# Antibody Fv variants against TusB

The target was sulfurtransferase complex subunit TusB from Idiomarina.

Target sequence: MSKNYAVIQLSAELECARSALDLVLSLASLDQSVQLIMLDNAWMSLQSELHKRYGLLELLDVDPVLIASASEPALEDGDIEFQWIAKRDVNALLADYAEVITCN

Starting Fv, numbered sequentially along each chain: VH: EVQLVESGAEVKKPGSSVKVSCKASGYTFTDYIIHWVRQAPGQGLEWMGGIIPALNIPYYAQKFQGRVTITADESTSTAYMELSSLRSEDTAVYYCARIDYDTLDGFEVWGQGTTVTVSS VL: QSALTQPASVSGSLGQSVTISCTGTSSGKGKYDIDSWYQQHPGKAPNLMIYENKRASGVSNRFSGSKSGNTASLTISGLQAEDEADYYCSSLGAFEFAVFGGGTKLTVL

Predicted complex (target, then binder):
């Protein structure tokens, strides 16, 4: 397994985005390996009022967010690194985690 | 009426530790993040780290990782910063400052500063 | 050395304008988002003046911020004696999460 936890953010709605990010930060602070995965348009939270908070991921040694969507989003000049995977490949990736938690 | 009040000045010997407190009042403590910024004499501002009190999650500037411990006590609305293995270059004024947890809108409210002097 | 570079000092005469620059150094992860400016008088805590190129509450309209590329500028018009202070730019949420420039001492002549 590459990581213990995958936290899946289903939407860019502020409460969903906040809950997913705070859960990831909490798991990382407890020395758990965790990946934040943003499905479809959930990645738009990277451009929301929470955008600066994602900077905490690097401080807690969490890998960049993984955006899982039909095509790679056109994110440029951001303060935050991200990774991308085609949505059709996400189920195969999720099989490698011990726990998958969905935030909606 | 929003205030951050820090503990008094400290004189410390090299190799010891210092713990500075920052008591918050006039607002909901868990709605904000507390950060710590220091300033050596004649020098600029240096960010040390912060804490999310609502979740009890501290985080640290890479330079201070391993020497600084930041904690918060929600019941007293107080944050703490402890710096260990003190050296003469740690002589500085230590400020706490708050930032809105959702928006990170800059450091609008600051403590008065705590002078820490490290000398033989 | 700070990742945000400011001139060590600037000066201007009463009633004139000055501009203080702040330039982020490149990192392997991108450019710093210089989002704020602080004023600090001797013996006092810093005071937030500009956030996201907007004046903080209660700040005179003589203060304005602008940004082009990886360089931000603080402009102070109609200089007054009380503007004599140290000024710091800052980036929050960027690489290293929070960083301050080295500071600029403004002298009002």
């Amino acid at each position: 397994m590459s990581k213990n936890y995958a936290v899946i953010q289903l939407s860019a709605e502020l409460e969903c985005a906040r809950s997913a990010l705070d859960l990831v930060l909490s798991l990382a602070s407890l020395d758990q390996s965790v990946q934040l995965i943003m499905l479809d348009n959930a990645w738009m939270s990277l451009q929301s009022e929470l955008h600066k908070r994602y900077g905490l991921l690097e401080l807690l040694d969490v890998d960049p967010v993984l955006i899982a969507s039909a095509s790679e989003p056109a994110l440029e000049d951001g303060d935050i690194e991200f990774q991308w995977i085609a949505k059709r490949d996400v189920n195969a990736l999720l099989a490698d985690y011990a726990e998958v938690i969905t935030c909606n | 009426e929003v205030q951050l009040v820090e503990s008094g000045a400290e004189v410390k010997k090299p190799g010891s530790s210092v713990k500075v407190s920052c008591k918050a009042s006039g607002y909901t403590f868990t709605d904000y993040i507390i950060h710590w910024v220091r300033q050596a004499p004649g020098q600029g501002l240096e960010w040390m780290g912060g804490i999310i009190p609502a979740l009890n999650i501290p985080y640290y500037a890479q330079k201070f990782q391993g020497r600084v411990t930041i904690t918060a006590d929600e019941s007293t609305s107080t944050a703490y910063m402890e710096l260990s293995s003190l050296r003469s270059e740690d002589t500085a004024v230590y400020y706490c400052a708050r930032i809105d947890y959702d928006t990170l809108d800059g450091f609008e409210v600051w403590g008065q500063g705590t002078t820490v002097t490290v000398s033989s | 050395q700070s990742a945000l570079t400011q001139p060590a000092s600037v000066s201007g005469s009463l009633g004139q304008s000055v501009t203080i620059s702040c330039t982020g150094t490149s990192s392997g992860k991108g450019k710093y988002d210089i989002d704020s400016w602080y004023q600090q008088h001797p013996g006092k805590a810093p005071n937030l003046m500009i956030y996201e190129n907007k004046r903080a509450s209660g700040v005179s309209n003589r203060f304005s911020g602008s940004k082009s590329g990886n360089t931000a500028s603080l402009t102070i018009s109609g200089l007054q004696a009380e503007d004599e202070a140290d000024y710091y730019c800052s980036s929050l949420g960027a690489f290293e999460f929070a960083v301050f420039g080295g500071g600029t001492k403004l002298t009002v002549l």

All structures and changes in binding described here were predicted by computation, not measured.

## 1. Heavy Ile52 to Leu and heavy Leu104 to Ser

Heavy Ile52 grazed target Leu25 and Leu56, while heavy Leu104 in CDR-H3 lay against target Lys52 and Arg53. Together the mutations were expected to reduce affinity sharply, so the start remained the working design. No reliable bound structure emerged. Serine may have been too short to replace leucine, but the two effects were not separated.

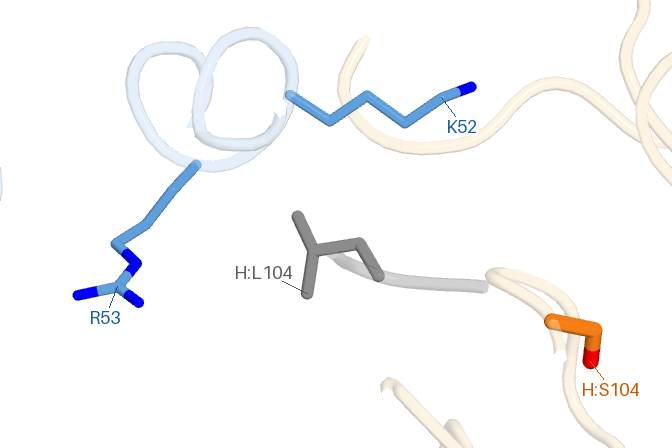
Heavy Leu104 to Ser, overlaid on the earlier pose, with the old side chain gray, the new one orange and target Lys52 and Arg53 blue. Here and below, any dashes link polar atoms that lie close in one sampled model; a bond that most other predictions lack is treated as absent in the text.

## 2. Heavy Leu104 to Gln

The same leucine, resting on target Lys52 and Arg53, was changed alone. This variant was expected to be a stronger binder and became the working design. Glutamine still packed against Lys52 and added a hydrogen bond to its backbone, although heavy Tyr101 lost its hydrogen bonds to target Arg53. A long side chain with a polar tip probably suited this charged patch.

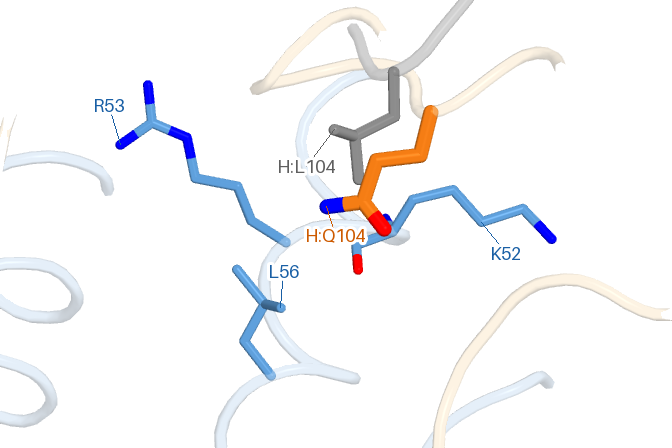
Heavy Leu104 to Gln beside target Lys52, Arg53 and Leu56.

## 3. Heavy Leu55 to Glu and light Phe97 to Trp

Heavy Leu55 in CDR-H2 contacted target Asp22 and Leu25, and light Phe97 in CDR-L3 covered target Leu56 and Leu59. The pair was expected to give a much weaker binder and was dropped. The complex could not be modelled with confidence. Repulsion between glutamate and Asp22, or crowding by tryptophan, could have been responsible.

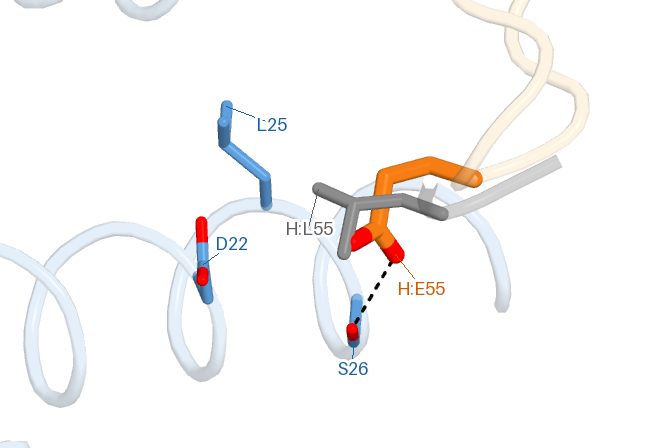
Heavy Leu55 to Glu near target Asp22, Leu25 and Ser26.

## 4. Heavy Ile57 to Phe

Heavy Ile57 in CDR-H2 nestled against target Leu25, Ser29 and Leu60. Phenylalanine was expected to reduce affinity and was not kept. The ring met target Leu59 and Leu60 instead, while heavy Leu55 and Tyr101 both lost contact with target Asp22. Its bulk may have eased the heavy chain away from that helix.

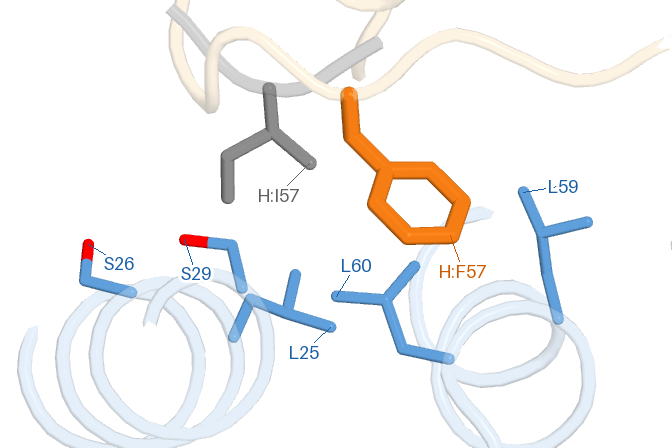
Heavy Ile57 to Phe among target Leu25, Ser26, Ser29, Leu59 and Leu60.

## 5. Light Lys29 to Ile, Ala94 to Gly and Phe95 to Lys

All three made only glancing contacts: light Lys29 with target Glu58, light Ala94 with target Gly55 and Glu58, and light Phe95 with target Glu58 and Leu59. The combination was expected to enhance affinity and was carried forward. In CDR-L3, Lys95 formed a salt bridge with target Asp61 and Gly94 brushed target Leu59, while Ile29 in CDR-L1 had no stable partner. The new charge pair was a plausible contributor, though no mutation was tested alone.

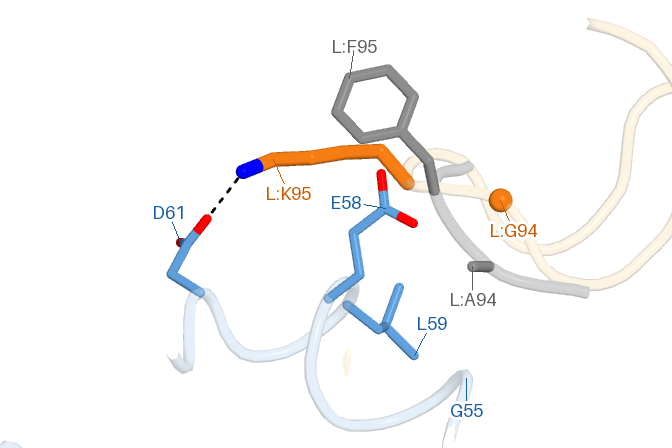
Light Phe95 to Lys and Ala94 to Gly, with target Gly55, Glu58, Leu59 and Asp61.

## 6. Heavy Asp31 to Ser

Heavy Asp31 in CDR-H1 had no lasting contact with the target. Affinity was expected to stay about the same, and the working design kept aspartate. Serine found no partner either, suggesting that this charge mattered little.

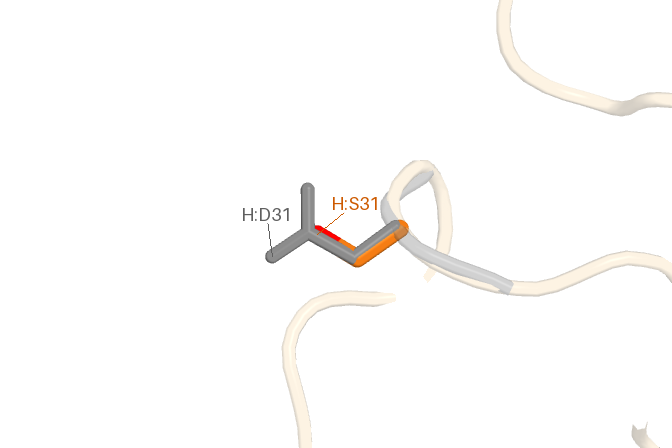
Heavy Asp31 to Ser, with no target residue near enough to draw.

## 7. Heavy Pro53 to Ile and light Leu92 to Arg

Neither heavy Pro53 in CDR-H2 nor light Leu92 in CDR-L3 engaged the target steadily. With both replaced, the Fv was expected to be a stronger binder, and it became the working design.

Heavy Ile53 also lacked a steady contact, and light Arg92 only skimmed target Lys52, Gly55, Leu56 and Leu59. Light Tyr51 gained a hydrogen bond to target Lys52, while heavy Asp102 and Gln104 lost theirs to the target backbone. These contacts did not clearly explain the gain; the loops may have settled differently.

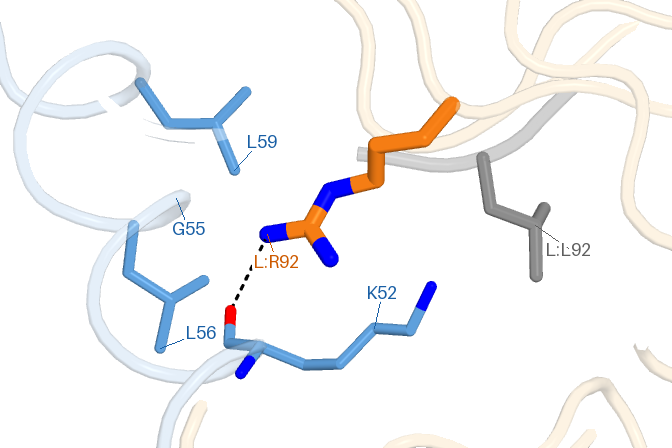
Light Leu92 to Arg facing target Lys52, Gly55, Leu56 and Leu59.

## 8. Heavy Pro58 to Leu and light Tyr51 to Trp

Heavy Pro58 sat just within reach of target Leu60, and light Tyr51, a framework residue, was hydrogen-bonded to target Lys52. Expected to be a weaker binder, this design was set aside. Heavy Leu58 remained marginal, and tryptophan packed against Lys52 without the hydrogen bond. Losing the tyrosine hydroxyl may have hurt, as may the loss of contact between heavy Leu55 and target Leu25, despite a salt bridge gained between light Asp33 and target Lys52.

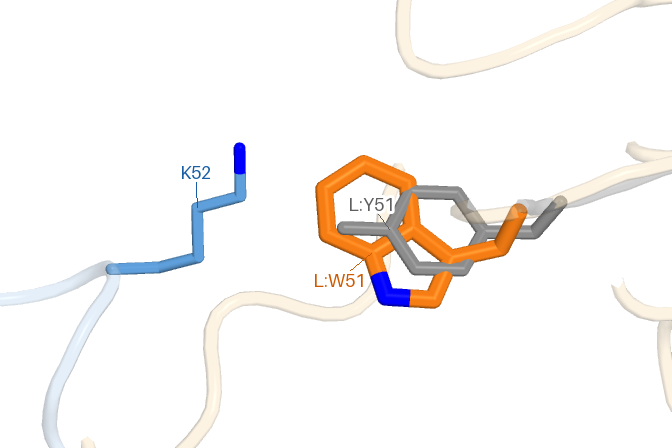
Light Tyr51 to Trp next to target Lys52.

## 9. Heavy Leu55 to Gln, Tyr101 to Gln and Gln104 to Tyr

Heavy Leu55 touched target Asp22 and Leu25. In CDR-H3, Tyr101 hydrogen-bonded to target Asp22 and lay across target Arg53 and Leu56, while Gln104 leaned on target Lys52. These mutations were expected to reduce affinity greatly and were discarded.

Heavy Gln55 made hydrogen bonds to target Ser26, Arg53 and the Asp22 backbone, and heavy Tyr104 also bonded to Arg53. However, heavy Gln101 scarcely reached that arginine, and heavy Asp102 lost its salt bridge to it. The new hydrogen bonds apparently could not make up for the lost packing and charge pairing.

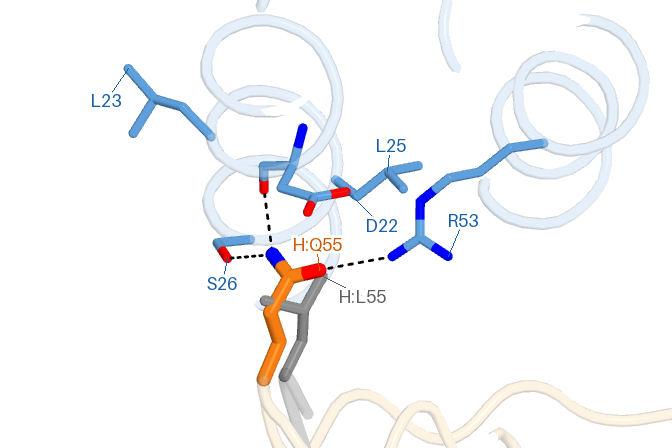
Heavy Leu55 to Gln with target Asp22, Leu23, Leu25, Ser26 and Arg53.

## 10. Heavy Gln104 to Ser

Heavy Gln104 packed against target Lys52. Serine was expected to make the Fv a far weaker binder, so glutamine stayed. The shorter residue still touched Lys52, but light Tyr51 lost its hydrogen bond to that lysine. A longer side chain may have helped hold the lysine in place, which would also fit design 1.

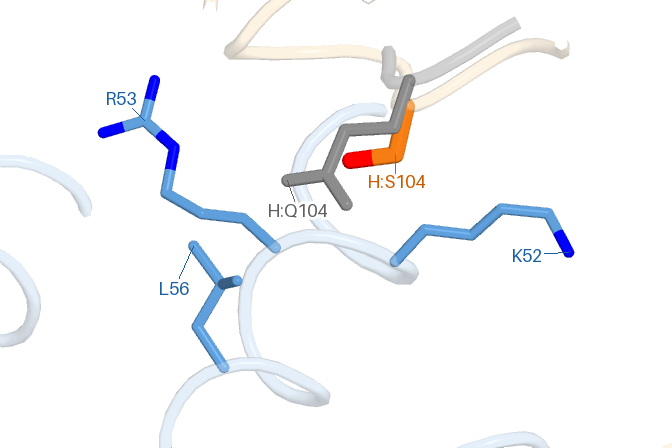
Heavy Gln104 to Ser beside target Lys52, Arg53 and Leu56.

## 11. Heavy Ile52 to Leu and light Lys95 to Leu

Heavy Ile52 in CDR-H2 lightly touched target Leu25 and Leu56, and light Lys95 paired with target Asp61. The mutations were expected to reduce affinity and were not adopted. Heavy Leu52 kept the same faint contacts, while light Leu95 traded the salt bridge for packing on target Glu58. Heavy Asp102 also lost its bridge to target Arg18. These losses probably outweighed a new bridge from light Lys31 to target Glu81, though neither mutation could be blamed alone.

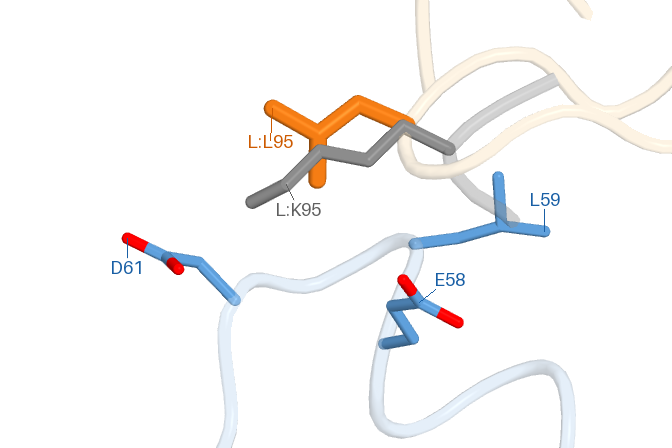
Light Lys95 to Leu near target Glu58, Leu59 and Asp61.

## 12. Light Phe97 to Met

Light Phe97 rested on target Leu56 and Leu59. The variant was expected to be a comparable binder, and the working design was unchanged. Methionine covered the same leucines, suggesting that this patch needed hydrophobic contact more than an aromatic ring.

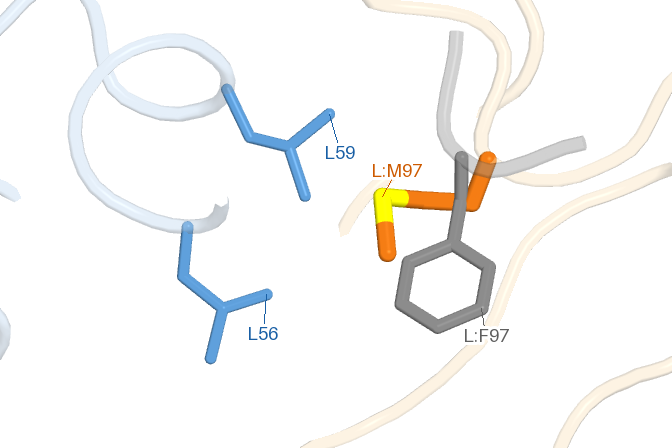
Light Phe97 to Met against target Leu56 and Leu59.

## 13. Heavy Asp102 to Asn

Heavy Asp102 in CDR-H3 formed salt bridges with target Arg18 and Arg53 and touched target Leu50, but sat near the like-charged target Glu49. Removing its charge was expected to reduce affinity, so aspartate was retained. Asparagine hydrogen-bonded to Glu49 and Arg53 but could form no salt bridge. Attraction to the arginines seemed to outweigh repulsion from the glutamate.

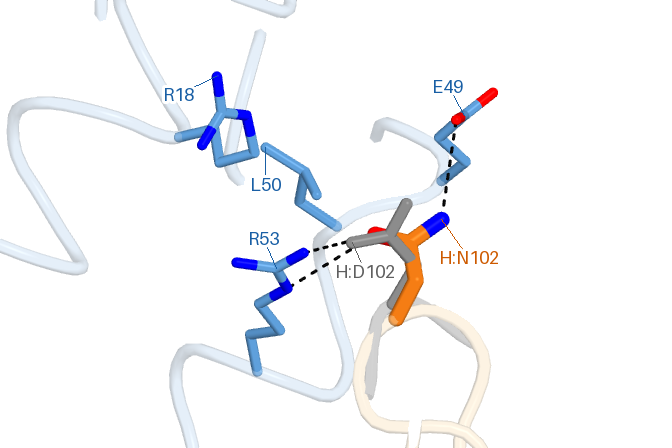
Heavy Asp102 to Asn among target Arg18, Glu49, Leu50 and Arg53.

## 14. Heavy Leu55 to Phe and light Glu96 to Tyr

Heavy Leu55 lay against target Asp22 and Leu25, and light Glu96 in CDR-L3 grazed target Leu59. A much weaker binder was expected, and neither mutation was kept. With no dependable model of the complex, crowding by either new ring remained only a possibility.

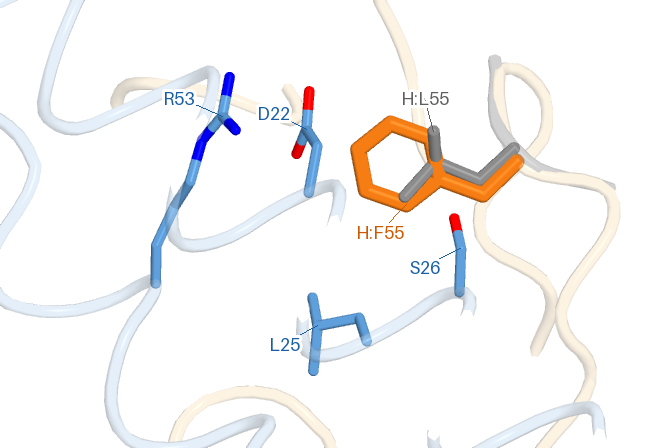
Heavy Leu55 to Phe, overlaid on the earlier pose, with target Asp22, Leu25, Ser26 and Arg53.

## 15. Light Glu96 to Leu

Light Glu96, with its slight contact to target Leu59, was mutated alone. Leucine was expected to reduce affinity severely and was rejected. No convincing bound arrangement was found, and the old contact did not explain so large a loss. Glutamate may have supported the loop's shape or charge balance, so its removal could also have accounted for design 14.

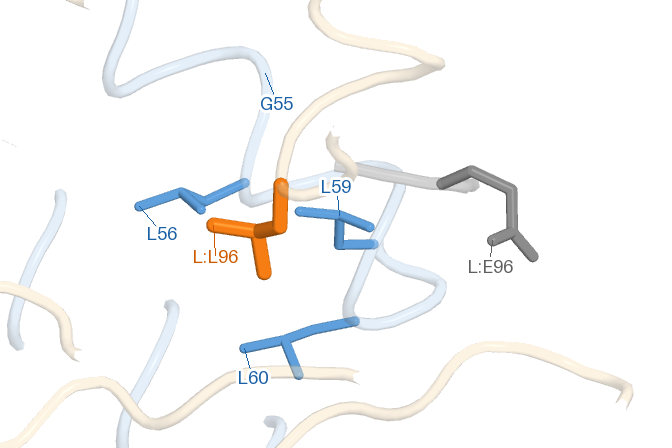
Light Glu96 to Leu, overlaid on the earlier pose, with target Gly55, Leu56, Leu59 and Leu60.

## Final design and what the predictions favored

Design 7 was the best overall and was expected to be a far stronger binder than the start, with a confidently modelled interface. Its substitutions were heavy Ile53 and Gln104, and light Ile29, Arg92, Gly94 and Lys95.

Final sequence: VH: EVQLVESGAEVKKPGSSVKVSCKASGYTFTDYIIHWVRQAPGQGLEWMGGIIIALNIPYYAQKFQGRVTITADESTSTAYMELSSLRSEDTAVYYCARIDYDTQDGFEVWGQGTTVTVSS VL: QSALTQPASVSGSLGQSVTISCTGTSSGIGKYDIDSWYQQHPGKAPNLMIYENKRASGVSNRFSGSKSGNTASLTISGLQAEDEADYYCSSRGGKEFAVFGGGTKLTVL

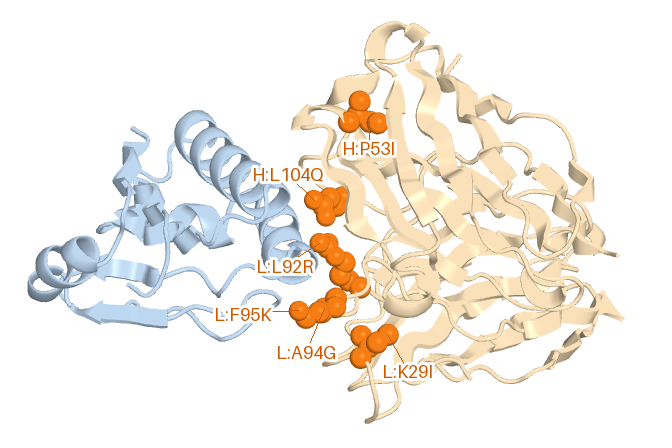
The final complex, with the target pale blue, the binder pale orange and side chains that differ from the start as orange spheres.

The predictions favored hydrophobic cover for target Leu25, Leu56, Leu59 and Leu60. This came from aliphatic heavy Leu55 and Ile57, from heavy Tyr59, and from phenylalanine or methionine at light 97.

Around that patch they favored matched polar partners: aspartate at heavy 102 for target Arg18 and Arg53, tyrosine at heavy 101 for target Asp22, and probably lysine at light 95 for target Asp61. Target Lys52 was held jointly by heavy Gln104, light Tyr51 and light Glu52.

Single mutations argued against phenylalanine at heavy 57, neutralizing heavy 102, a short side chain at heavy 104, and a hydrophobic replacement for light Glu96, despite its minimal contact. Replacing heavy Leu55, heavy Tyr101, light Tyr51 or light Lys95 was also disfavored, though those changes were tested only alongside others.